Designing a nanobody against a bacterial YchJ-like protein

The target was a bacterial protein containing a YchJ-like middle NTF2-like domain. Its binding site spanned helices, strands and nearby loops, with a cluster of aromatic and other hydrophobic side chains alongside several charged ones.

Target sequence: MSQCPCGSGKALDACCGPVLSGEVSAPTAEVLMRSRYCAFVTGAVDFLTESLHPAHRHDHDAAATRRWAEQSDWMGLEIVSIEAGGEGDEEGKVEFIATFKEKGMVRRHHEMSSFKKDQGRWYFVDGKMVLPETQVHEGPKVGRNDPCPCGSGKKFKKCCGR

Starting nanobody: QVQLAETGGGLVQPGGARTLSCAASESIFIDGYMGWYRQAPGKPRELVAEISPDGEINYGDSLKGRFTISRDNAANTVNLQMNNLAPEDTALYYCNAELFKAFTLSEYWGQGTQVTVSS

Structure prediction before any mutation:
């Protein structure tokens, strides 16, 4: 693959490849998130296990993960927001949308993922689905031209922001 | 530990109806892609219906219209309403949940509940 599947616009060997191979550690939570997506898309399931924090591995099913990766047509990754997770941080959150086709349907998986640095390395810890009704009514953080959080696929101004 | 529990199976006459229920732990239910599969003897397991955490539904081929999947968020259950049952619907029906978190899957299956449609 000439370009990195994570959508950075860089070649794989200049983006997620060195992280996947273990040549370098991910310097930020975002880079780890992008690398985990690439691992899934390319079938590098061992990386997904190894970058999951050891305290949170108890329900991981590597065989099921590999099966799902092989049976899904992954169409893209969008990073929606980032909360901390920089090189100097110890914790971070990355909100993303992954689009894939499975079982005859195109699906948009919208998740807020949490990351922790432990002994100098970033790990994925846990994630929560971002549902349309999880937006608290304390004010919109969604611009008028942003995708509507209700999941319609329309811009906010043409859906819930009318 | 039992994380998915099916109920509602049993014997039914042709043309009858039956509702299957799957109780899930809250952590599985809230974030899980929940579904029903079935397996008749000697046949592969097949998708009956699936419902995403945000309520999007996918039905297996030719089952839409007779079978309806729904979520009961107050009870943490996923229900399968089956109408106009025929002998070919006889199978072991399984509840399934898939937690997909940052590209890692956790998969859960119930033990299954038998639905038998008398010929």
């Amino acid at each position: 693959m000439s370009q990195c599947p994570c959508g950075s616009g860089k070649a794989l060997d200049a983006c997620c490849g060195p992280v996947l191979s273990g040549e370098v550690s991910a310097p930020t939570a975002e880079v780890l998130m992008r690398s985990r997506y690439c691992a899934f898309v390319t079938g590098a399931v061992d990386f997904l296990t190894e970058s999951l924090h050891p305290a949170h591995r108890h329900d991981h099913d590597a065989a099921a993960t590999r099966r799902w990766a092989e049976q899904s047509d992954w169409m893209g990754l969008e990073i929606v927001s980032i909360e901390a997770g920089g090189e100097g941080d110890e914790e971070g959150k990355v909100e993303f949308i992954a689009t894939f086709k499975e079982k005859g349907m195109v699906r948009r998986h919208h998740e807020m993922s949490s990351f922790k640095k432990d002994q100098g390395r970033w790990y994925f810890v846990d994630g929560k689905m971002v549902l349309p009704e999880t937006q608290v009514h304390e004010g919109p953080k969604v611009g008028r031209n942003d995708p509507c959080p209700c999941g319609s696929g329309k811009k906010f101004k043409k859906c819930c922001g009318r | 530990q039992v994380q998915l529990a099916e109920t509602g199976g049993g014997l039914v006459q042709p043309g009858g109806a039956r509702t299957l229920s799957c109780a899930a732990s809250e952590s599985i239910f809230i974030d899980g892609y929940m579904g029903w599969y079935r397996q008749a003897p000697g046949k592969p397991r097949e998708l009956v219906a699936e419902i995403s955490p945000d309520g999007e539904i996918n039905y297996g081929d030719s089952l839409k219209g007779r079978f309806t999947i729904s979520r009961d968020n107050a009870a943490n259950t996923v229900n399968l309403q089956m109408n106009n049952l025929a002998p070919e619907d006889t199978a072991l029906y399984y509840c399934n949940a898939e937690l997909f978190k940052a590209f890692t899957l956790s998969e859960y299956w119930g033990q299954g509940t038998q639905v038998t449609v008398s010929s």

Every structure and outcome here reflects how a computer model saw the interface, and none was measured in a lab. Residues are numbered sequentially along each chain, without an antibody numbering scheme.

At the start, the binder's third antigen-binding loop, CDR3, supplied most of the interface, supported by CDR1 and CDR2. Each variant made two substitutions in the baseline, the best binder up to that point, so explanations that single out either one are inferences.

1. Arginine in place of Ile30 in CDR1, with leucine in place of Glu98 in CDR3, was predicted to boost binding. Neither original residue had a steady partner. Arg30 now lay against target Lys128 and Leu98 against target Trp68, plausibly burying more surface. Elsewhere, binder Asp54 reached target Pro132, while binder Tyr37 lost its hydrogen bond to target Lys103. Both substitutions were kept.

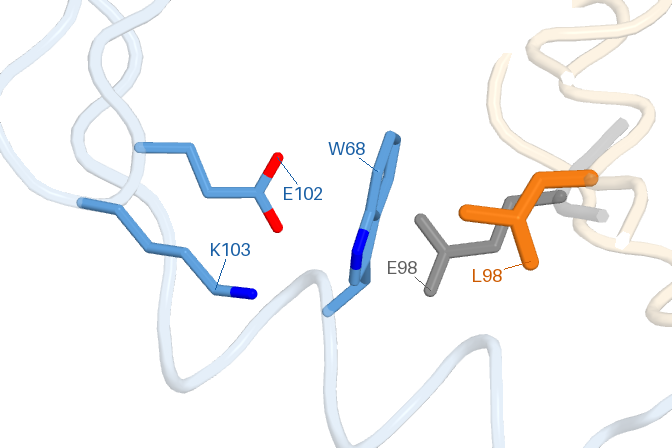
Leucine (orange) in place of binder Glu98 (gray), with target Trp68, Glu102 and Lys103 in blue. Dashes in these pictures mark polar contacts in a single prediction; the description keeps to bonds found in a majority of the models.

2. With threonine in place of Ser52 in CDR2 and arginine in place of Phe100 in CDR3, predicted affinity rose. Thr52, larger by a methyl group, settled against target Arg107. Arg100 gave up the old ring's packing with target Phe40, Trp74 and His109, but stayed against Trp68 and formed a salt bridge with Glu102. That charge pairing may have outweighed the lost packing, which included binder Leu98's contact with target Trp68. This variant became the baseline.

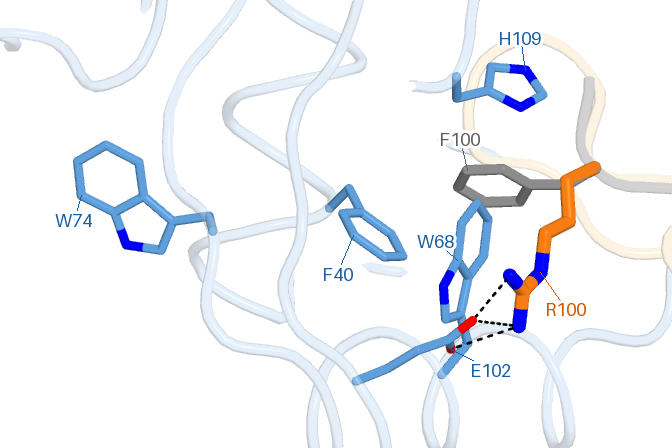
Arginine in place of binder Phe100, with target Phe40, Trp68, Trp74, Glu102 and His109.

3. Leucine in place of Arg30 and tryptophan in place of Phe103 in CDR3 were predicted to diminish binding sharply. Leu30 lost arginine's hydrogen bond to the backbone of target Met129. Trp103 stayed in the target's hydrophobic pocket, reaching Leu48 and Trp74 but leaving Met33, so the larger ring may have fitted less comfortably despite its wider reach. Neither was kept.

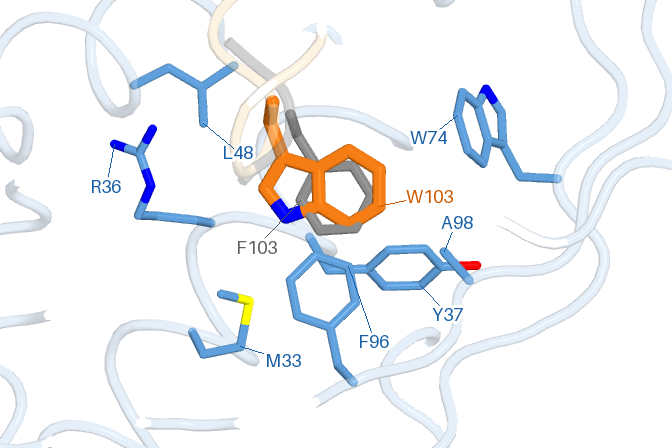
Tryptophan in place of binder Phe103, with target Met33, Tyr37, Leu48, Trp74 and Phe96.

4. Glutamate in place of both Asp31 and Tyr33 in CDR1 made predicted affinity fall steeply. Glu31 retained the hydrogen bond to target Met129 but shifted its packing to Lys128. Glu33 abandoned target His109 and Met129 for a salt bridge with Arg107, which binder Glu50 lost. The new charge seemingly just took over an existing partner, and the baseline stood.

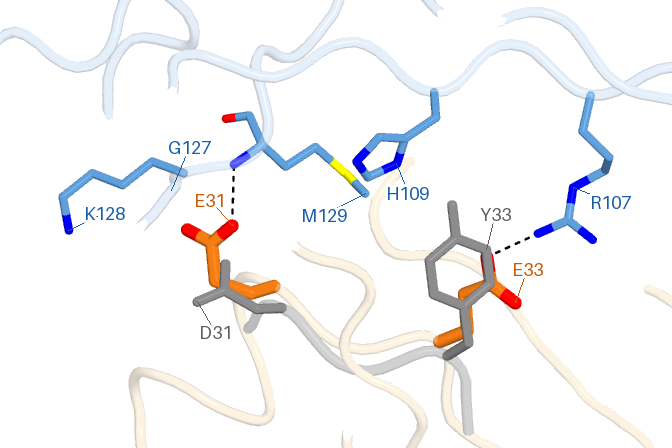
Glutamates in place of binder Asp31 and Tyr33, with target Arg107, His109, Lys128 and Met129.

5. Threonine in place of Ile57 in CDR2 and valine in place of Leu105 in CDR3 were predicted to boost binding. Position 57 still only grazed target Met105, and Val105 reproduced leucine's contacts with target Asp61, Ala64, Thr65 and Trp68. These unchanged contacts did not explain the gain, although binder Phe103 newly met target Trp68 and binder Glu50 added packing with target Lys103. Both substitutions were carried forward.

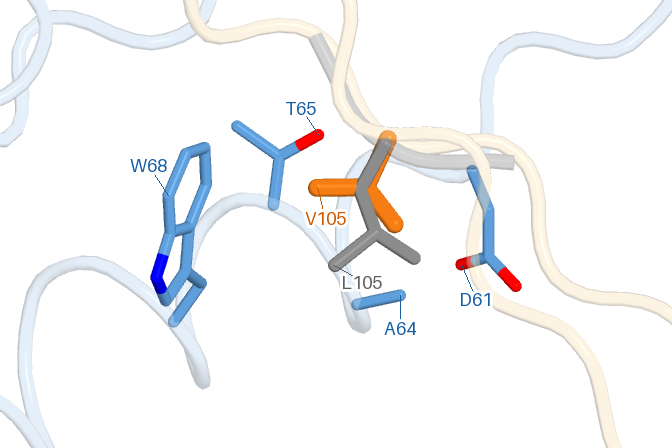
Valine in place of binder Leu105, with target Asp61, Ala64, Thr65 and Trp68.

6. This variant had leucine in place of Phe103 and aspartate in place of Glu107, both in CDR3, and predicted affinity fell sharply. Leu103 no longer reached target Trp74, Leu77 or Ala98. Asp107 lost the salt bridge to target Arg67 while remaining near the negative Asp61. Both side chains were probably too short, and neither was retained.

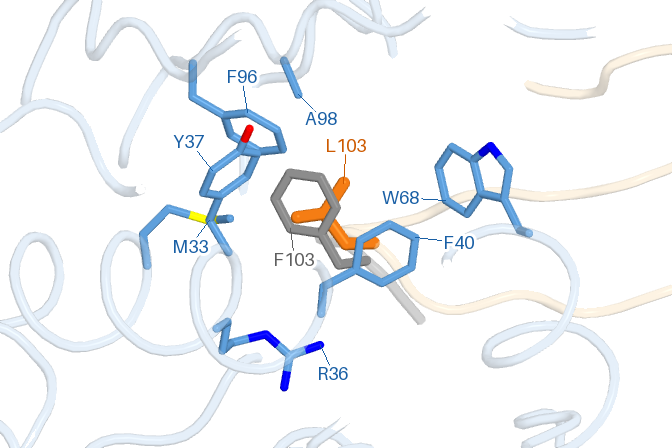
Leucine in place of binder Phe103, with target Met33, Tyr37, Phe40, Trp68, Phe96 and Ala98.

7. Lysine in place of Arg100, alongside tryptophan in place of Tyr108 in CDR3, was predicted to diminish binding greatly. Lys100 stayed against target Trp68 but missed the salt bridge to Glu102, suggesting that arginine's reach mattered as well as its charge. Trp108, lacking a hydroxyl, lost the hydrogen bond to target Asp59. The baseline was unchanged.

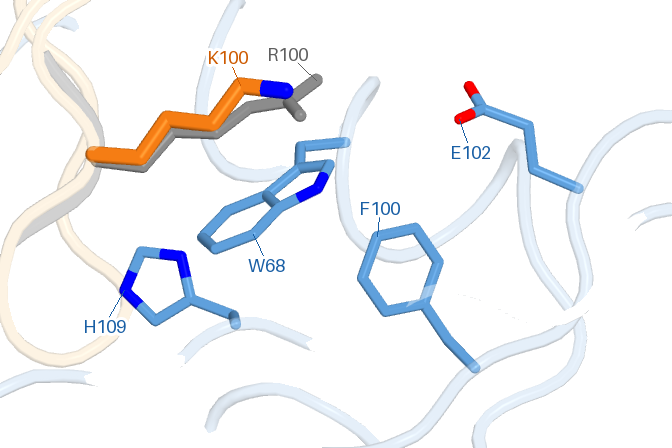
Lysine in place of binder Arg100, with target Trp68, Phe100, Glu102 and His109.

8. Isoleucine in place of Thr104 and alanine in place of Ser106, both in CDR3, left predicted affinity about level. Ile104 exchanged a hydrogen bond to target Arg36 for hydrophobic contact with Leu48. Ala106 still touched target Asp59 but could not hydrogen bond to its backbone as serine had. The added packing may have offset these losses, and the variant was not adopted.

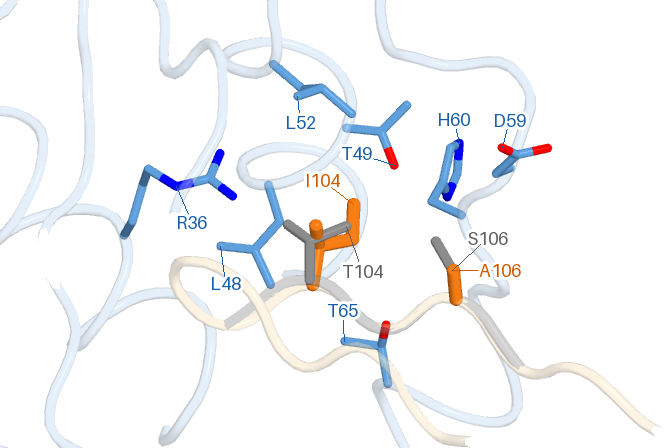
Isoleucine and alanine in place of binder Thr104 and Ser106, with target Arg36, Leu48, Asp59 and His60.

9. With tyrosine in place of Arg100 and asparagine in place of Ala102 in CDR3, predicted affinity fell a long way. Tyr100 could not form the salt bridge to target Glu102. Asn102 added hydrogen bonds to target Arg36 and Ser113 but left Met33, and those bonds may not have repaid the cost of stripping water from its amide. Both were discarded.

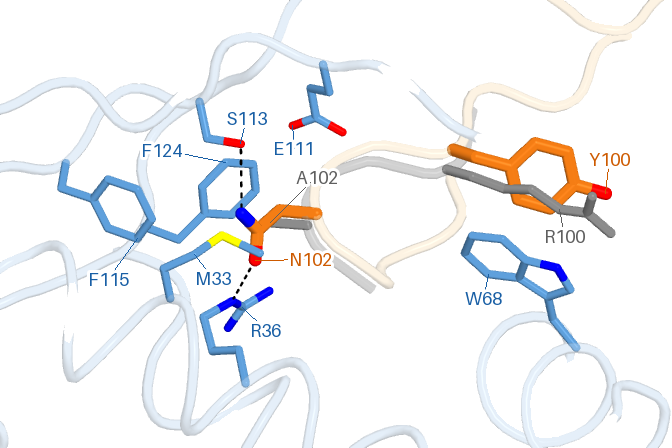
Tyrosine and asparagine in place of binder Arg100 and Ala102, with target Met33, Arg36, Trp68, Ser113 and Phe124.

10. Tryptophan in place of both Arg30 and Tyr33 was predicted to diminish binding. Trp30 only brushed the target and lost the hydrogen bond to its Met129. Trp33 leaned against target Phe100 and Arg107 but left His109. Extra aromatic bulk apparently did not make up for well-placed hydrogen bonds, and the baseline held.

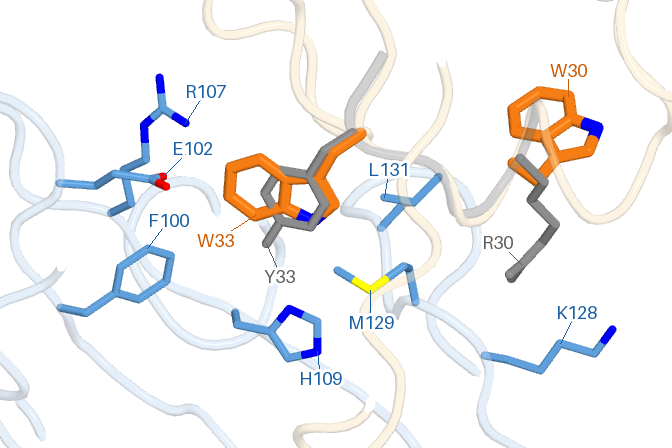
Tryptophans in place of binder Arg30 and Tyr33, with target Phe100, Arg107, His109, Met129 and Leu131.

11. Tyrosine in place of Ala102 and glutamine in place of Glu107 brought a large fall in predicted affinity. Tyr102 added packing with target Arg36 and Phe115, though it may have crowded the space. Neutral Gln107 removed the like-charge pairing with target Asp61 but also the salt bridge to Arg67. Binder Tyr33 lost hold of target His109 as well. Neither substitution was kept.

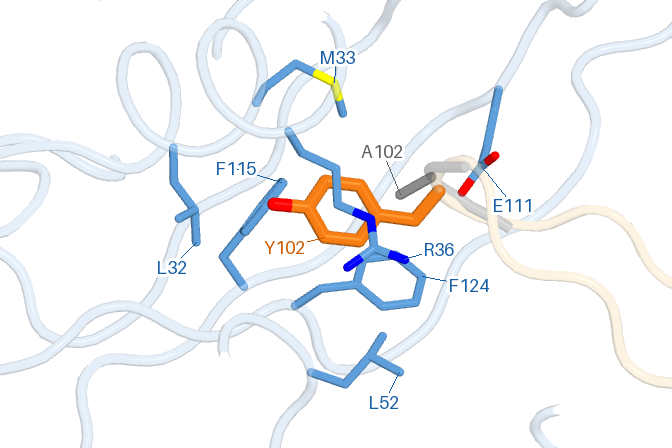
Tyrosine in place of binder Ala102, with target Met33, Arg36, Glu111, Phe115 and Phe124.

12. Phenylalanine in place of Thr57 and valine in place of Phe103 were predicted to diminish binding severely. Phe57 remained marginal beside target Met105. Val103 touched only target Arg36 and Phe40, probably leaving much of the pocket empty, and neighboring binder residues Lys101 and Thr104 lost hydrogen bonds. The variant was set aside.

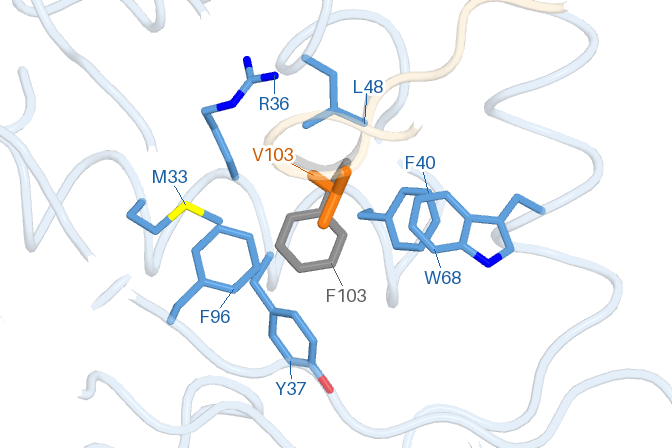
Valine in place of binder Phe103, with target Met33, Arg36, Tyr37, Phe40 and Phe96.

13. When valine in place of Phe103 was paired with tyrosine in place of Val105, predicted affinity again fell steeply. Tyr105 preserved the existing contacts, whereas Val103 lost most of the pocket as before. The repeated pattern pointed to position 103, although that substitution was never tested alone. The baseline stayed.

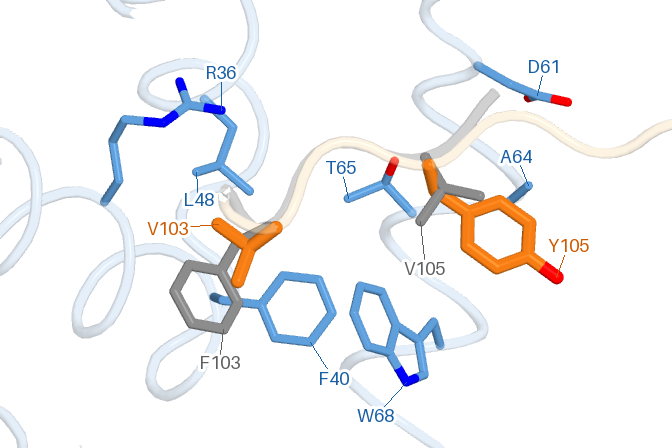
Valine and tyrosine in place of binder Phe103 and Val105, with target Arg36, Phe40, Asp61, Thr65 and Trp68.

14. Alanine in place of Tyr33, with arginine in place of Lys101 in CDR3, was predicted to diminish binding greatly. Arg101 matched lysine's contacts, including the salt bridge to target Asp126. Ala33 lost contact with target His109, making it the likelier cause, and binder Glu50 lost its salt bridges to target Lys103 and Arg107. Both substitutions were dropped.

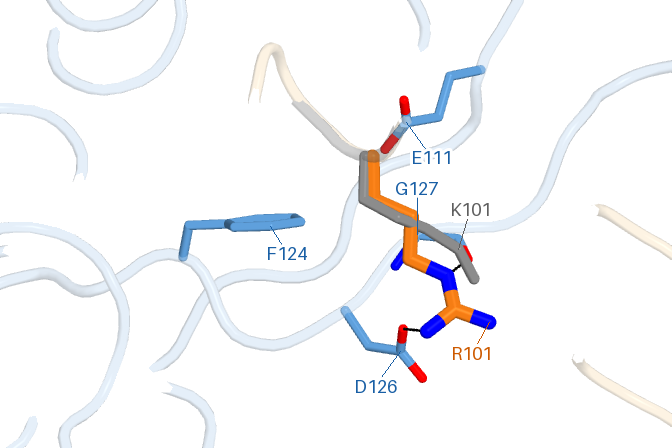
Arginine in place of binder Lys101, with target Glu111, Phe124, Asp126 and Gly127.

15. With leucine in place of Asn58 in CDR2 and glycine in place of Ala102, predicted affinity held roughly steady. Leu58 touched target Lys103 as well as Met105. Gly102 gave up packing with target Met33 and Phe124 but kept its backbone hydrogen bonds to Arg36 and Glu111. The gain and loss may have canceled, and the baseline was retained.

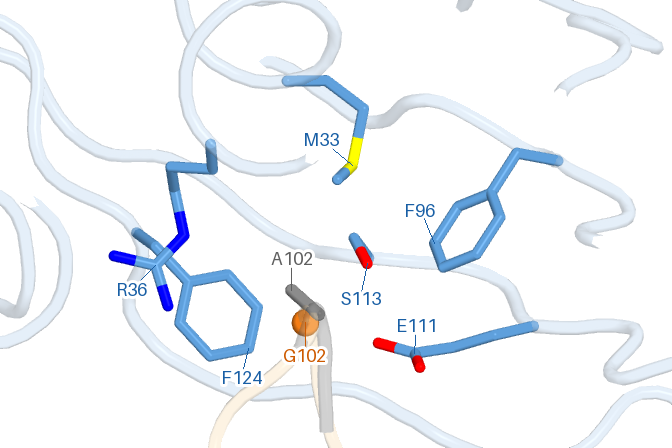
Glycine in place of binder Ala102, with target Met33, Arg36, Glu111 and Phe124.

16. Tyrosine in place of Phe103 and lysine in place of Glu107 made predicted affinity fall sharply. Tyr103 lost target Trp68, Trp74, Leu77 and Ala98, perhaps because its hydroxyl suited the oily pocket poorly. Lys107 rested against target Ala64, its reversed charge ruling out the salt bridge to Arg67. Neither was carried forward.

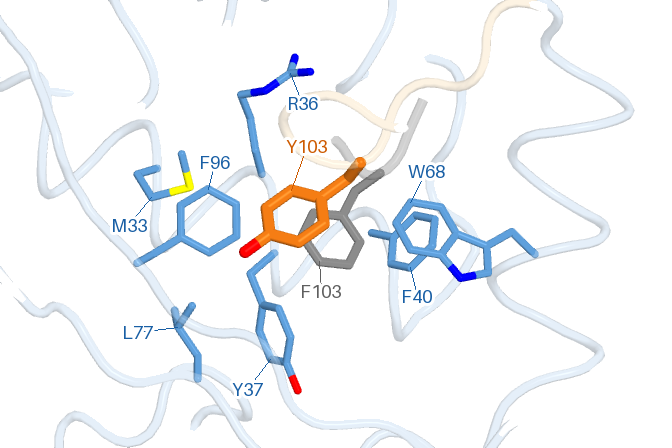
Tyrosine in place of binder Phe103, with target Met33, Tyr37, Phe40, Trp68, Leu77 and Phe96.

The best design overall was variant 5, with predicted affinity far above that of the starting nanobody. Its accumulated substitutions gave it Arg30, Thr52, Thr57, Leu98, Arg100 and Val105.

Final nanobody: QVQLAETGGGLVQPGGARTLSCAASESIFRDGYMGWYRQAPGKPRELVAEITPDGETNYGDSLKGRFTISRDNAANTVNLQMNNLAPEDTALYYCNALLRKAFTVSEYWGQGTQVTVSS

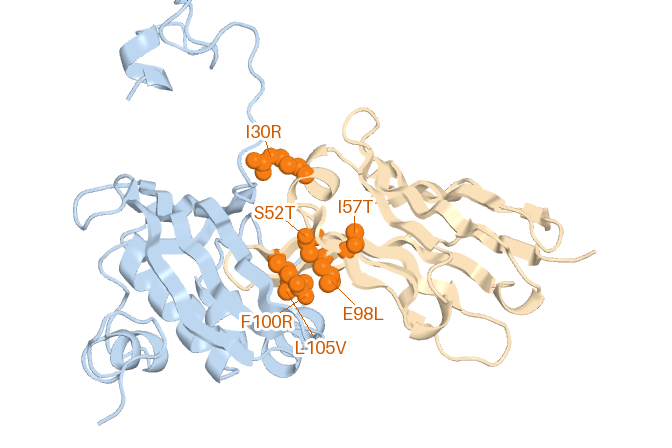
The final complex, with the target in pale blue, the binder in pale orange and side chains that differ from the start as orange spheres.

The predictions favored an interface built around CDR3, with binder Phe103 in the pocket lined by target Met33, Tyr37, Phe40, Trp68, Trp74, Leu77, Phe96 and Ala98. Around it, they favored complementary charges: binder Arg100, Lys101 and Glu107 facing target Glu102, Asp126 and Arg67, respectively. Binder position 102 fared best as a small alanine or glycine, and valine suited position 105, where the backbone supplied the hydrogen bonds. Outside CDR3, binder Tyr33 held target His109, binder Arg30 and Asp31 bonded to the backbone of target Met129, and binder Glu50 paired with target Lys103 and Arg107. Binder positions 58, 104 and 106 appeared to tolerate nonpolar replacements.

With the caution that substitutions always came in pairs, the predictions argued against making binder Phe103 smaller, larger or more polar, enlarging position 102, replacing Tyr33, or giving up the salt bridges at positions 100 and 107. Even lysine for arginine or aspartate for glutamate failed to preserve those bridges, so this site appeared to need the appropriate reach as well as the appropriate charge.